The starting design is a nanobody (VHH) modelled against a helical surface of a TIGR02449 family protein from Enterococcaceae.

Target sequence: MSRYELTELLSAKKSLESTLRKIEQAVLSLEEKQKNGKNLKSQITLSKERIKALTLAVELINAEIKKVS

Starting nanobody sequence: EVQLVESGGGVVQPGGSLRLSCAASGFDISKYNMHWVRQAPGKGPEWVSSINAIIDMTLYADSVKGRFTISRDNSKNTLYLQMNSLRPEDTALYYCARTRGGETSDEIATGGADYSSQGTLVTVSS

Structure prediction before any mutation:
Amino acid sequence: MSRYELTELLSAKKSLESTLRKIEQAVLSLEEKQKNGKNLKSQITLSKERIKALTLAVELINAEIKKVS
Amino acid sequence: EVQLVESGGGVVQPGGSLRLSCAASGFDISKYNMHWVRQAPGKGPEWVSSINAIIDMTLYADSVKGRFTISRDNSKNTLYLQMNSLRPEDTALYYCARTRGGETSDEIATGGADYSSQGTLVTVSS
């Protein structure tokens, strides 16, 4: 049984999806800059780890939404 | 112009395999999250699988985990879906879709994609 209200789950999902989109776009930009000779490997690696974490978090929220809808 | 053209559908016996292809033009497939969606006769669209542009993380609907594999070949600008151990309930129109990022499995099935293909029919019947 979910301990969360549906509206709260939907709001959190929307917020995390927005954040995920921004980080995904930022990584594409960092990768272009790295092709042009900048050393951005640490930033890119950290950002990729965040993409993975946010993707998993959103999918867990989706699973909770299915329980209450 | 952006185009997604899929192929590889057909009729197959239960337990059989098919590989679907989705050839992209007008954009670089490595820059977009790519997805497979299916629509069974008389039902709404169902998200099947996704591959993340940046980290190559793959996600699958519970109904296809262990049987389907999403992949892409960036040199051919093509997305694939390998479908094994097919069941009659896998019968559907399969299409591929593109998103820029942030969209999740439920949004893709409900119109969250910015481009999608027309679809290729897969029929699983004895």

Residues are numbered sequentially along each chain, not by an antibody scheme. The binder's Ile54, Ile55, Met57 and Leu59 lie across a target surface that mixes aliphatic and charged side chains. Its loop from Gly101 to Glu107 makes mostly polar contacts, reaching target Lys13, Glu17, Arg21, Glu24, Glu59 and Asn62. Binder Lys31 forms a salt bridge with target Glu32, and binder Asn52 hydrogen-bonds to target Glu24. All structures and binding outcomes described here are computed predictions, not laboratory observations.

M57Q leaves the nanobody a weaker predicted binder than the starting design. Binder Met57 rests against target Lys52, Thr55 and Leu56, whereas the glutamine variant cannot be placed reliably. A polar amide probably suits this patch less well than a flexible, nonpolar side chain, and methionine stays.

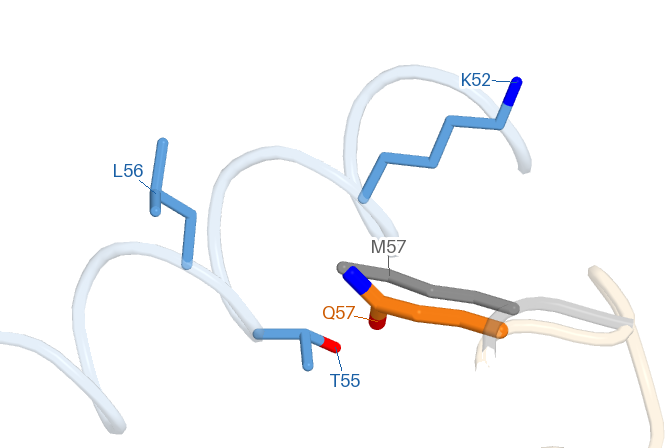
M57Q beside target Lys52, Thr55 and Leu56, with the old side chain in gray, the new one in orange and target residues in blue. Only one of the repeated predictions is pictured each time, with dashes for its possible hydrogen bonds; the text counts only contacts that most of the models share.

With T104S, the binder is predicted to rank far above the starting design. Binder Thr104 hydrogen-bonds to target Glu17 and Asn62 and touches Val58. Serine instead bonds to target Lys13 and Glu17, and adds a backbone hydrogen bond to Glu17. Dropping the methyl group while keeping the hydroxyl may let the loop settle more favorably. This variant becomes the best design so far.

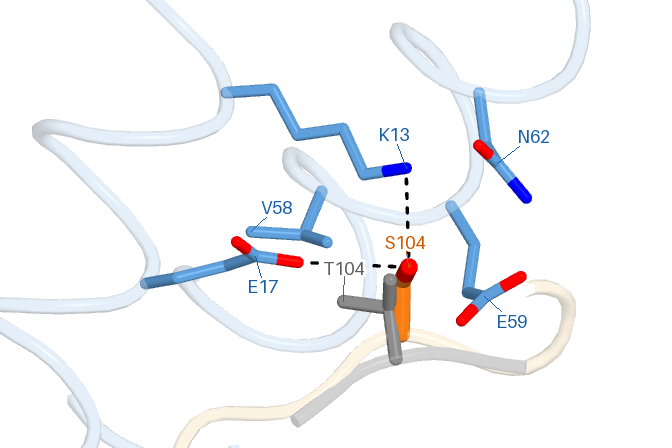
T104S with target Lys13, Glu17, Val58, Glu59 and Asn62.

Following S104E, the binder is expected to hold the target much less tightly than the best design so far. The change removes the hydroxyl that bonds to target Lys13 and Glu17, and no dependable arrangement of the complex emerges. A longer, negative side chain plausibly crowds the site and repels target Glu17. Serine is retained.

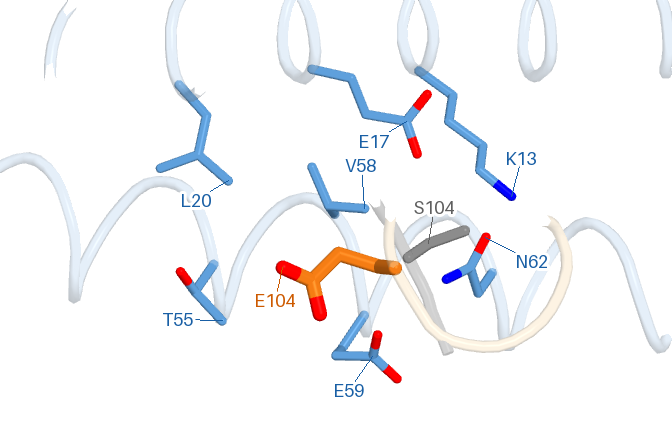
S104E among target residues including Lys13, Glu17, Val58 and Glu59.

R100T leaves the nanobody about as good a predicted binder as the best design so far. Both arginine and threonine hydrogen-bond to target Gln25 through the backbone, which may explain why the swap matters little. Elsewhere, binder Asn33 gains a hydrogen bond to target Glu24, while binder Asp106 loses its bond to target Asn62. The change is not carried forward.

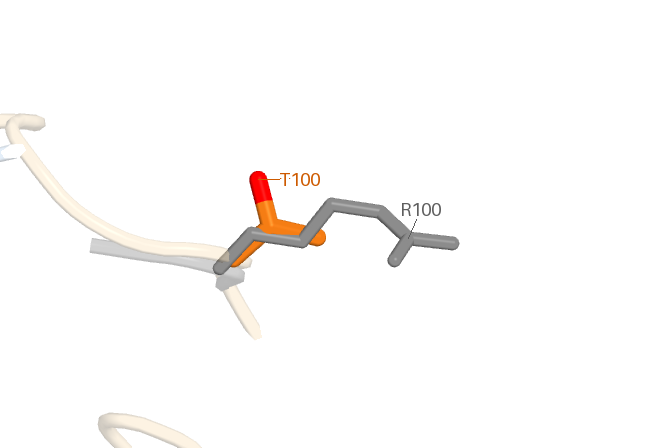
R100T, with no target residue near enough to be drawn.

With S105D, the binder ranks far below the best design so far in predicted binding. Binder Ser105 hydrogen-bonds to target Glu59 through both backbone and side chain, while the aspartate variant has no trustworthy placement. Replacing a hydrogen-bond donor with a carboxylate next to another carboxylate is the likely problem. Serine stays.

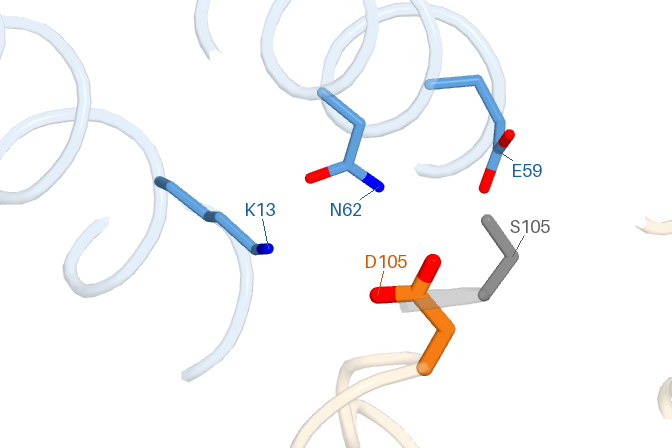
S105D beside target Lys13, Glu59 and Asn62.

Following I29F, the nanobody is predicted to bind more tightly than the best design so far. Neither isoleucine nor phenylalanine keeps a lasting contact with the target here. Nearby, however, binder Lys31 now leans on target Leu28, and binder Asn33 hydrogen-bonds to target Glu24. The aromatic ring may improve packing within the nanobody and so position its first binding loop. I29F is carried forward with T104S.

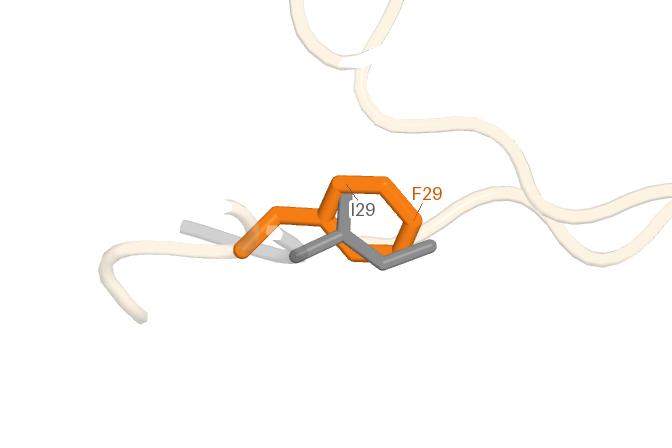
I29F, with no target residue within drawing distance.

I54T makes for a weaker predicted binder than the best design so far. Binder Ile54 nestles among target Glu24, Val27, Leu28, Lys48 and Ile51. Threonine keeps the packing against Val27 and Leu28 and forms a backbone hydrogen bond to Lys48, but no longer reaches Glu24 or Ile51. The smaller, more polar residue seems to fill this largely hydrophobic site less well, and isoleucine is kept.

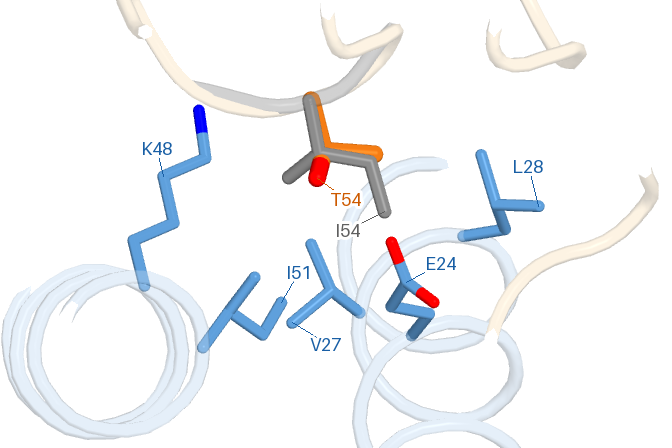
I54T with target Glu24, Val27, Leu28, Lys48 and Ile51.

With G102S, the binder is expected to rank well below the best design so far. Serine preserves the backbone hydrogen bond from binder Gly102 to target Glu24, adds a side-chain bond to that residue and touches target Leu20. However, binder Asn33 and Asn52 both lose their bonds to Glu24, and binder Asp106 loses its packing against target Asn62. A side chain here appears to disrupt more than it contributes, so glycine stays.

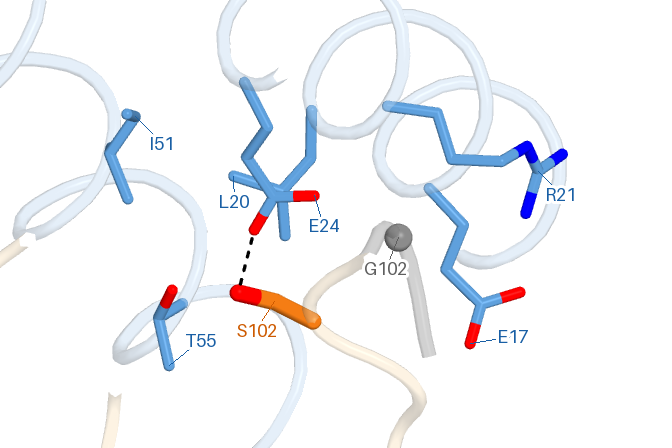
G102S among target residues including Leu20, Arg21 and Glu24.

Following L59Y, modelled binding is less tight than in the best design so far. Binder Leu59 lies against target Glu59, and tyrosine keeps that contact while also reaching target Thr55. The contacts do not explain the decline, and leucine is retained.

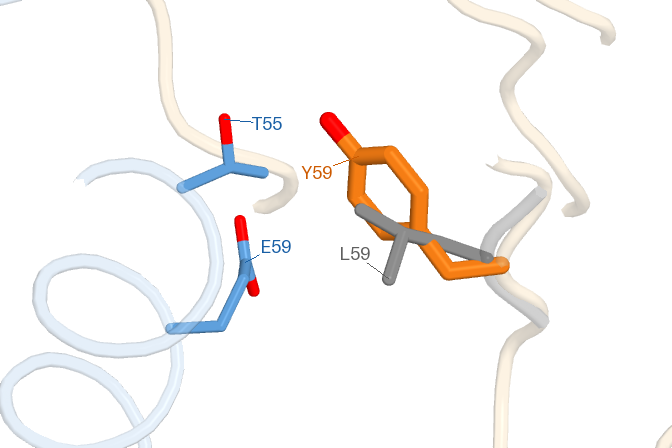
L59Y beside target Thr55 and Glu59.

I54E leaves the nanobody a much weaker predicted binder than the best design so far. The variant cannot be docked with confidence, so its contacts are unknown. Glutamate would put a charge where isoleucine meets target Val27, Leu28 and Ile51, close to the like charge of target Glu24. These costs probably outweigh any attraction to target Lys48, and the change is dropped.

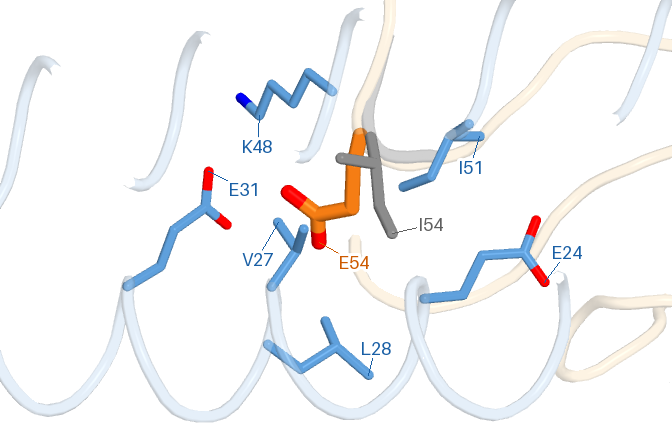
I54E with target Glu24, Val27, Leu28, Glu31, Lys48 and Ile51.

With G101L, the binder's computed rank falls far below that of the best design so far. Binder Gly101 only grazes target Arg21 and Glu24, whereas leucine presses against target Glu24 and Gln25. The salt bridge from binder Lys31 to target Glu32 disappears, as do the hydrogen bond from binder Asn33 to target Glu24 and the backbone bond from binder Ser105 to target Glu59. Such scattered losses suggest that the added bulk shifts the whole nanobody. Glycine is kept.

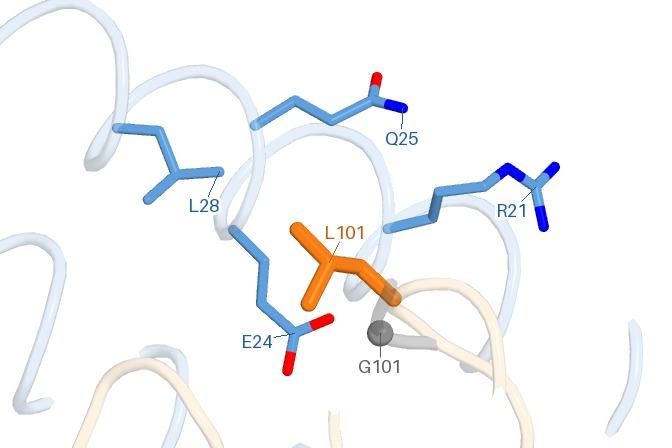
G101L beside target Arg21, Glu24, Gln25 and Leu28.

Following E103Y, the nanobody is expected to bind far less tightly than the best design so far. Binder Glu103 has only marginal contact with target Glu17, and tyrosine has equally little with target Leu20. Around it, binder Gly102 and Ser104 lose hydrogen bonds to target Glu24 and Lys13, respectively, and binder Asp106 loses packing against target Asn62. Binder Arg100 and Ser104 gain packing against target Leu28 and Glu17, but binder Lys31 approaches the like charge of target Lys35. The ring may distort the loop, and glutamate stays.

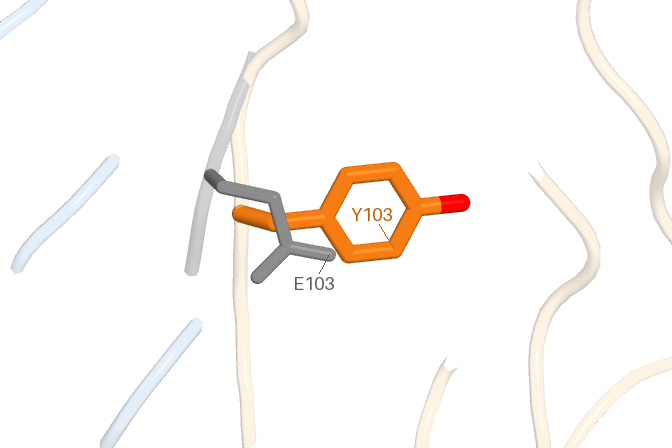
E103Y, with no target residue close enough to appear.

E107F yields a weaker predicted binder than the best design so far. Binder Glu107 sits near the like charge of target Glu17, and phenylalanine removes that pairing without finding a stable contact of its own. Meanwhile, binder Glu103 and Asp106 come close to target Glu24 and Glu17, respectively. The repulsion thus seems to move elsewhere in the loop, and the change is not kept.

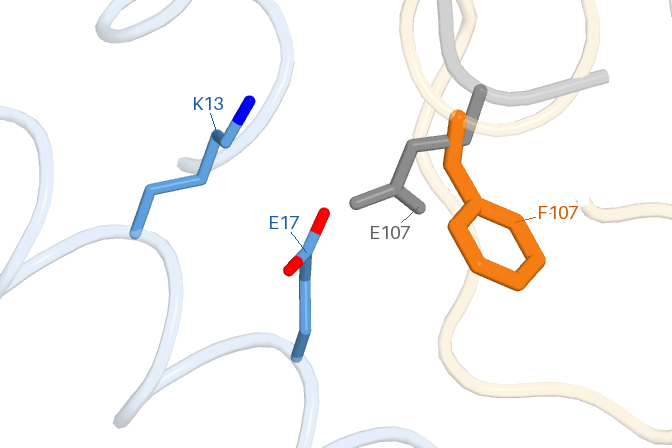
E107F beside target Lys13 and Glu17.

With G102N, the binder is predicted to rank far below the best design so far. Binder Gly102 offers its backbone to target Glu24, while the asparagine variant gives no reliable model of the complex. Together with G102S, this suggests that the position lacks room for a side chain or needs a backbone shape that glycine adopts most easily. Glycine remains.

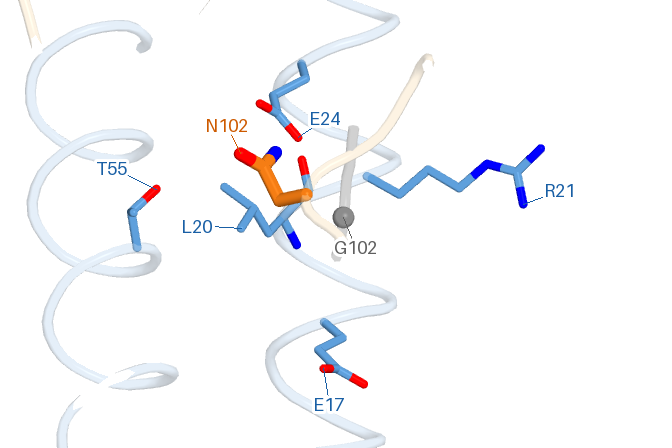
G102N laid onto the earlier design's pose, with target Glu17, Leu20, Arg21, Glu24 and Thr55.

Following D106G, the nanobody is predicted to bind more tightly than the best design so far. Binder Asp106 forms a salt bridge with target Lys13 and both bonds to and rests against target Asn62, whereas glycine merely brushes them. Binder Ser104 also loses its bond to Lys13. In exchange, target Arg21 gains a backbone hydrogen bond with binder Gly101 and a salt bridge with binder Glu103, and Ser104 settles against target Val58. Glycine may free the loop to fit better as a whole. D106G is carried forward with I29F/T104S.

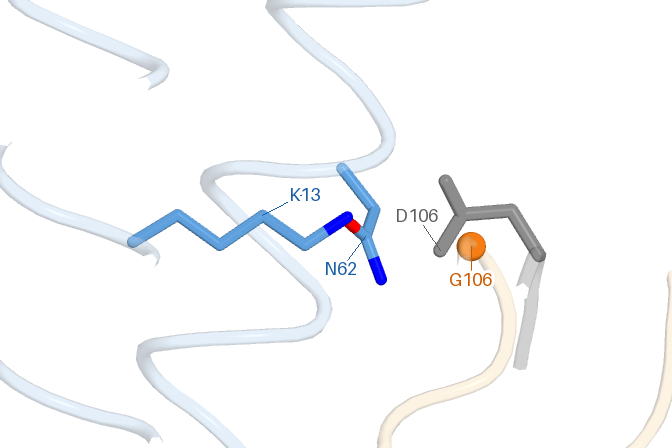
D106G beside target Lys13 and Asn62.

G106H leaves the nanobody a weaker binder in the model than the best design so far. Like glycine, histidine makes only glancing contact with target Lys13 and Asn62, but binder Ser104 loses its packing against target Val58. That contact is also absent just before aspartate is replaced, consistent with a side chain here restricting the loop. Glycine is retained.

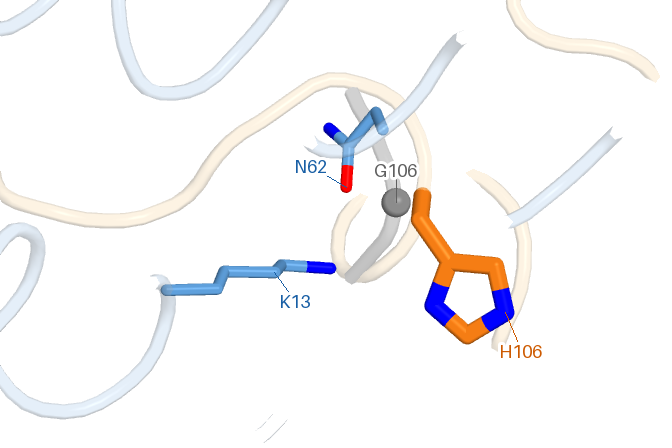
G106H beside target Lys13 and Asn62.

With I54Y, the binder is expected to rank far below the best design so far. Tyrosine keeps isoleucine's contacts with target Glu24, Leu28 and Ile51 but misses Val27 and Lys48. Binder Lys31, Asn52 and Ser104 also lose their respective interactions with target Glu32, Glu24 and Val58. The ring is probably too large for a site that also disfavors the smaller threonine and the charged glutamate. Isoleucine stays.

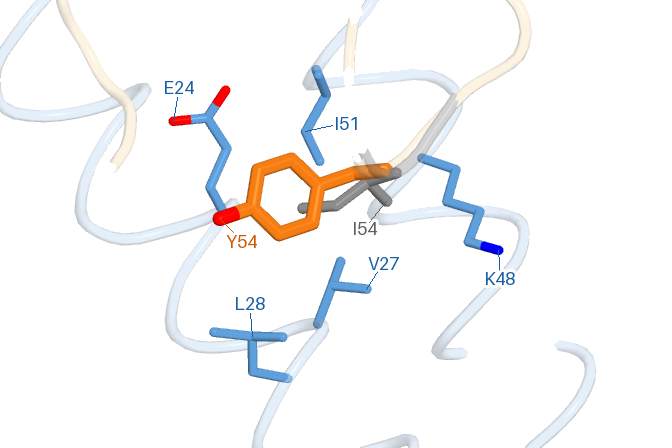
I54Y with target Glu24, Val27, Leu28, Lys48 and Ile51.

Following E103S, computed binding is much less tight than in the best design so far. Binder Glu103 now forms a salt bridge with target Arg21, and serine has no persistent contact to replace it. Binder Ser104 also leaves target Val58, and binder Glu107 loses a salt bridge with target Lys13. The lost charge pairs probably matter, although tyrosine fares badly even before the Arg21 bridge appears, so glutamate may also support the loop's shape. It is retained.

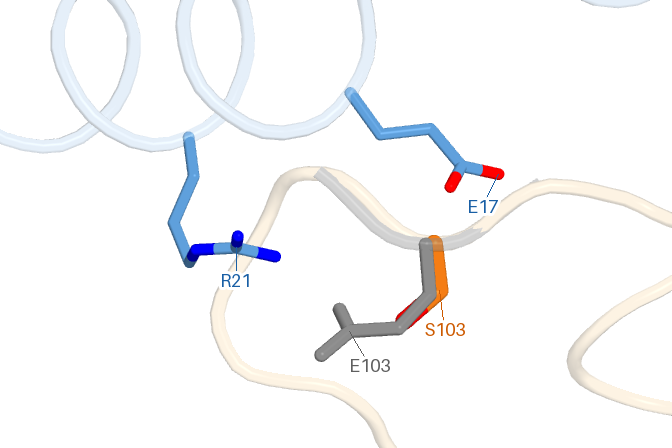
E103S beside target Glu17 and Arg21.

G101W leaves the nanobody a far weaker predicted binder than the best design so far. Tryptophan lies against target Arg21 and Gln25 but gives up glycine's backbone hydrogen bond to Arg21. Binder Asn33, Ser104 and Glu107 lose their respective interactions with target Glu24, Val58 and Lys13. As with leucine, local packing seems to come at the expense of the wider interface, and the change is dropped.

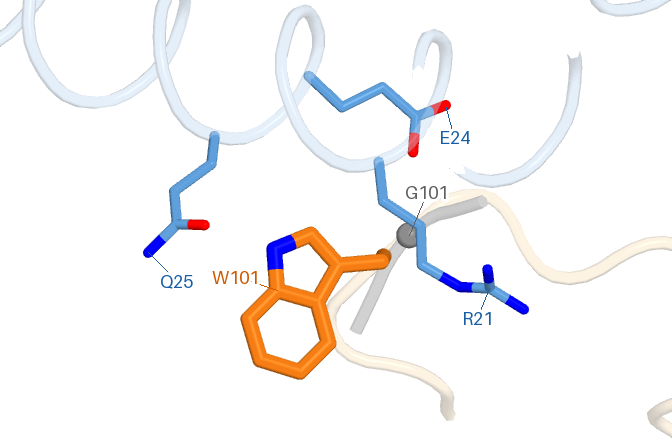
G101W beside target Arg21, Glu24 and Gln25.

The best design overall is I29F/T104S/D106G, which ranks far above the starting design in predicted binding and has a confidently modelled interface.

Final nanobody sequence: EVQLVESGGGVVQPGGSLRLSCAASGFDFSKYNMHWVRQAPGKGPEWVSSINAIIDMTLYADSVKGRFTISRDNSKNTLYLQMNSLRPEDTALYYCARTRGGESSGEIATGGADYSSQGTLVTVSS

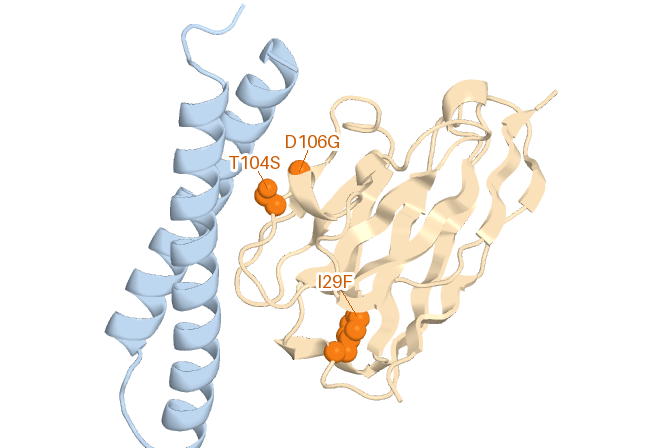
The whole final complex, with the target in pale blue, the binder in pale orange and the I29F/T104S/D106G changes as orange spheres.

Against this target, the predictions favor a nonpolar binder patch alongside a compact, polar loop. In the patch, binder Ile54 fits the site around target Val27, Leu28 and Ile51, Met57 covers target Lys52, Thr55 and Leu56, and Leu59 meets target Glu59. Medium-sized hydrophobic side chains outrank each polar, charged or aromatic alternative tried at these positions. Phenylalanine is favored at binder position 29, apparently as indirect support. Binder Ile55 adds packing, Lys31 pairs with target Glu32, and binder Asn33 and Asn52 bond to target Glu24, although no variant tests these residues.

In the binder's loop, the predictions favor glycine at 101 and 102, where the backbone bonds to target Arg21 and Glu24, and also at 106. They favor serine at 104 and 105 for hydrogen bonds to target Glu17, Glu59 and Asn62, and glutamate at 103 and 107, opposite target Arg21 and Lys13. They disfavor side chains at the glycine positions, acidic residues at 104 or 105, and aromatic replacements for the loop's glutamates. An added local contact is generally not favored when it costs the hydrogen bonds and salt bridges around it.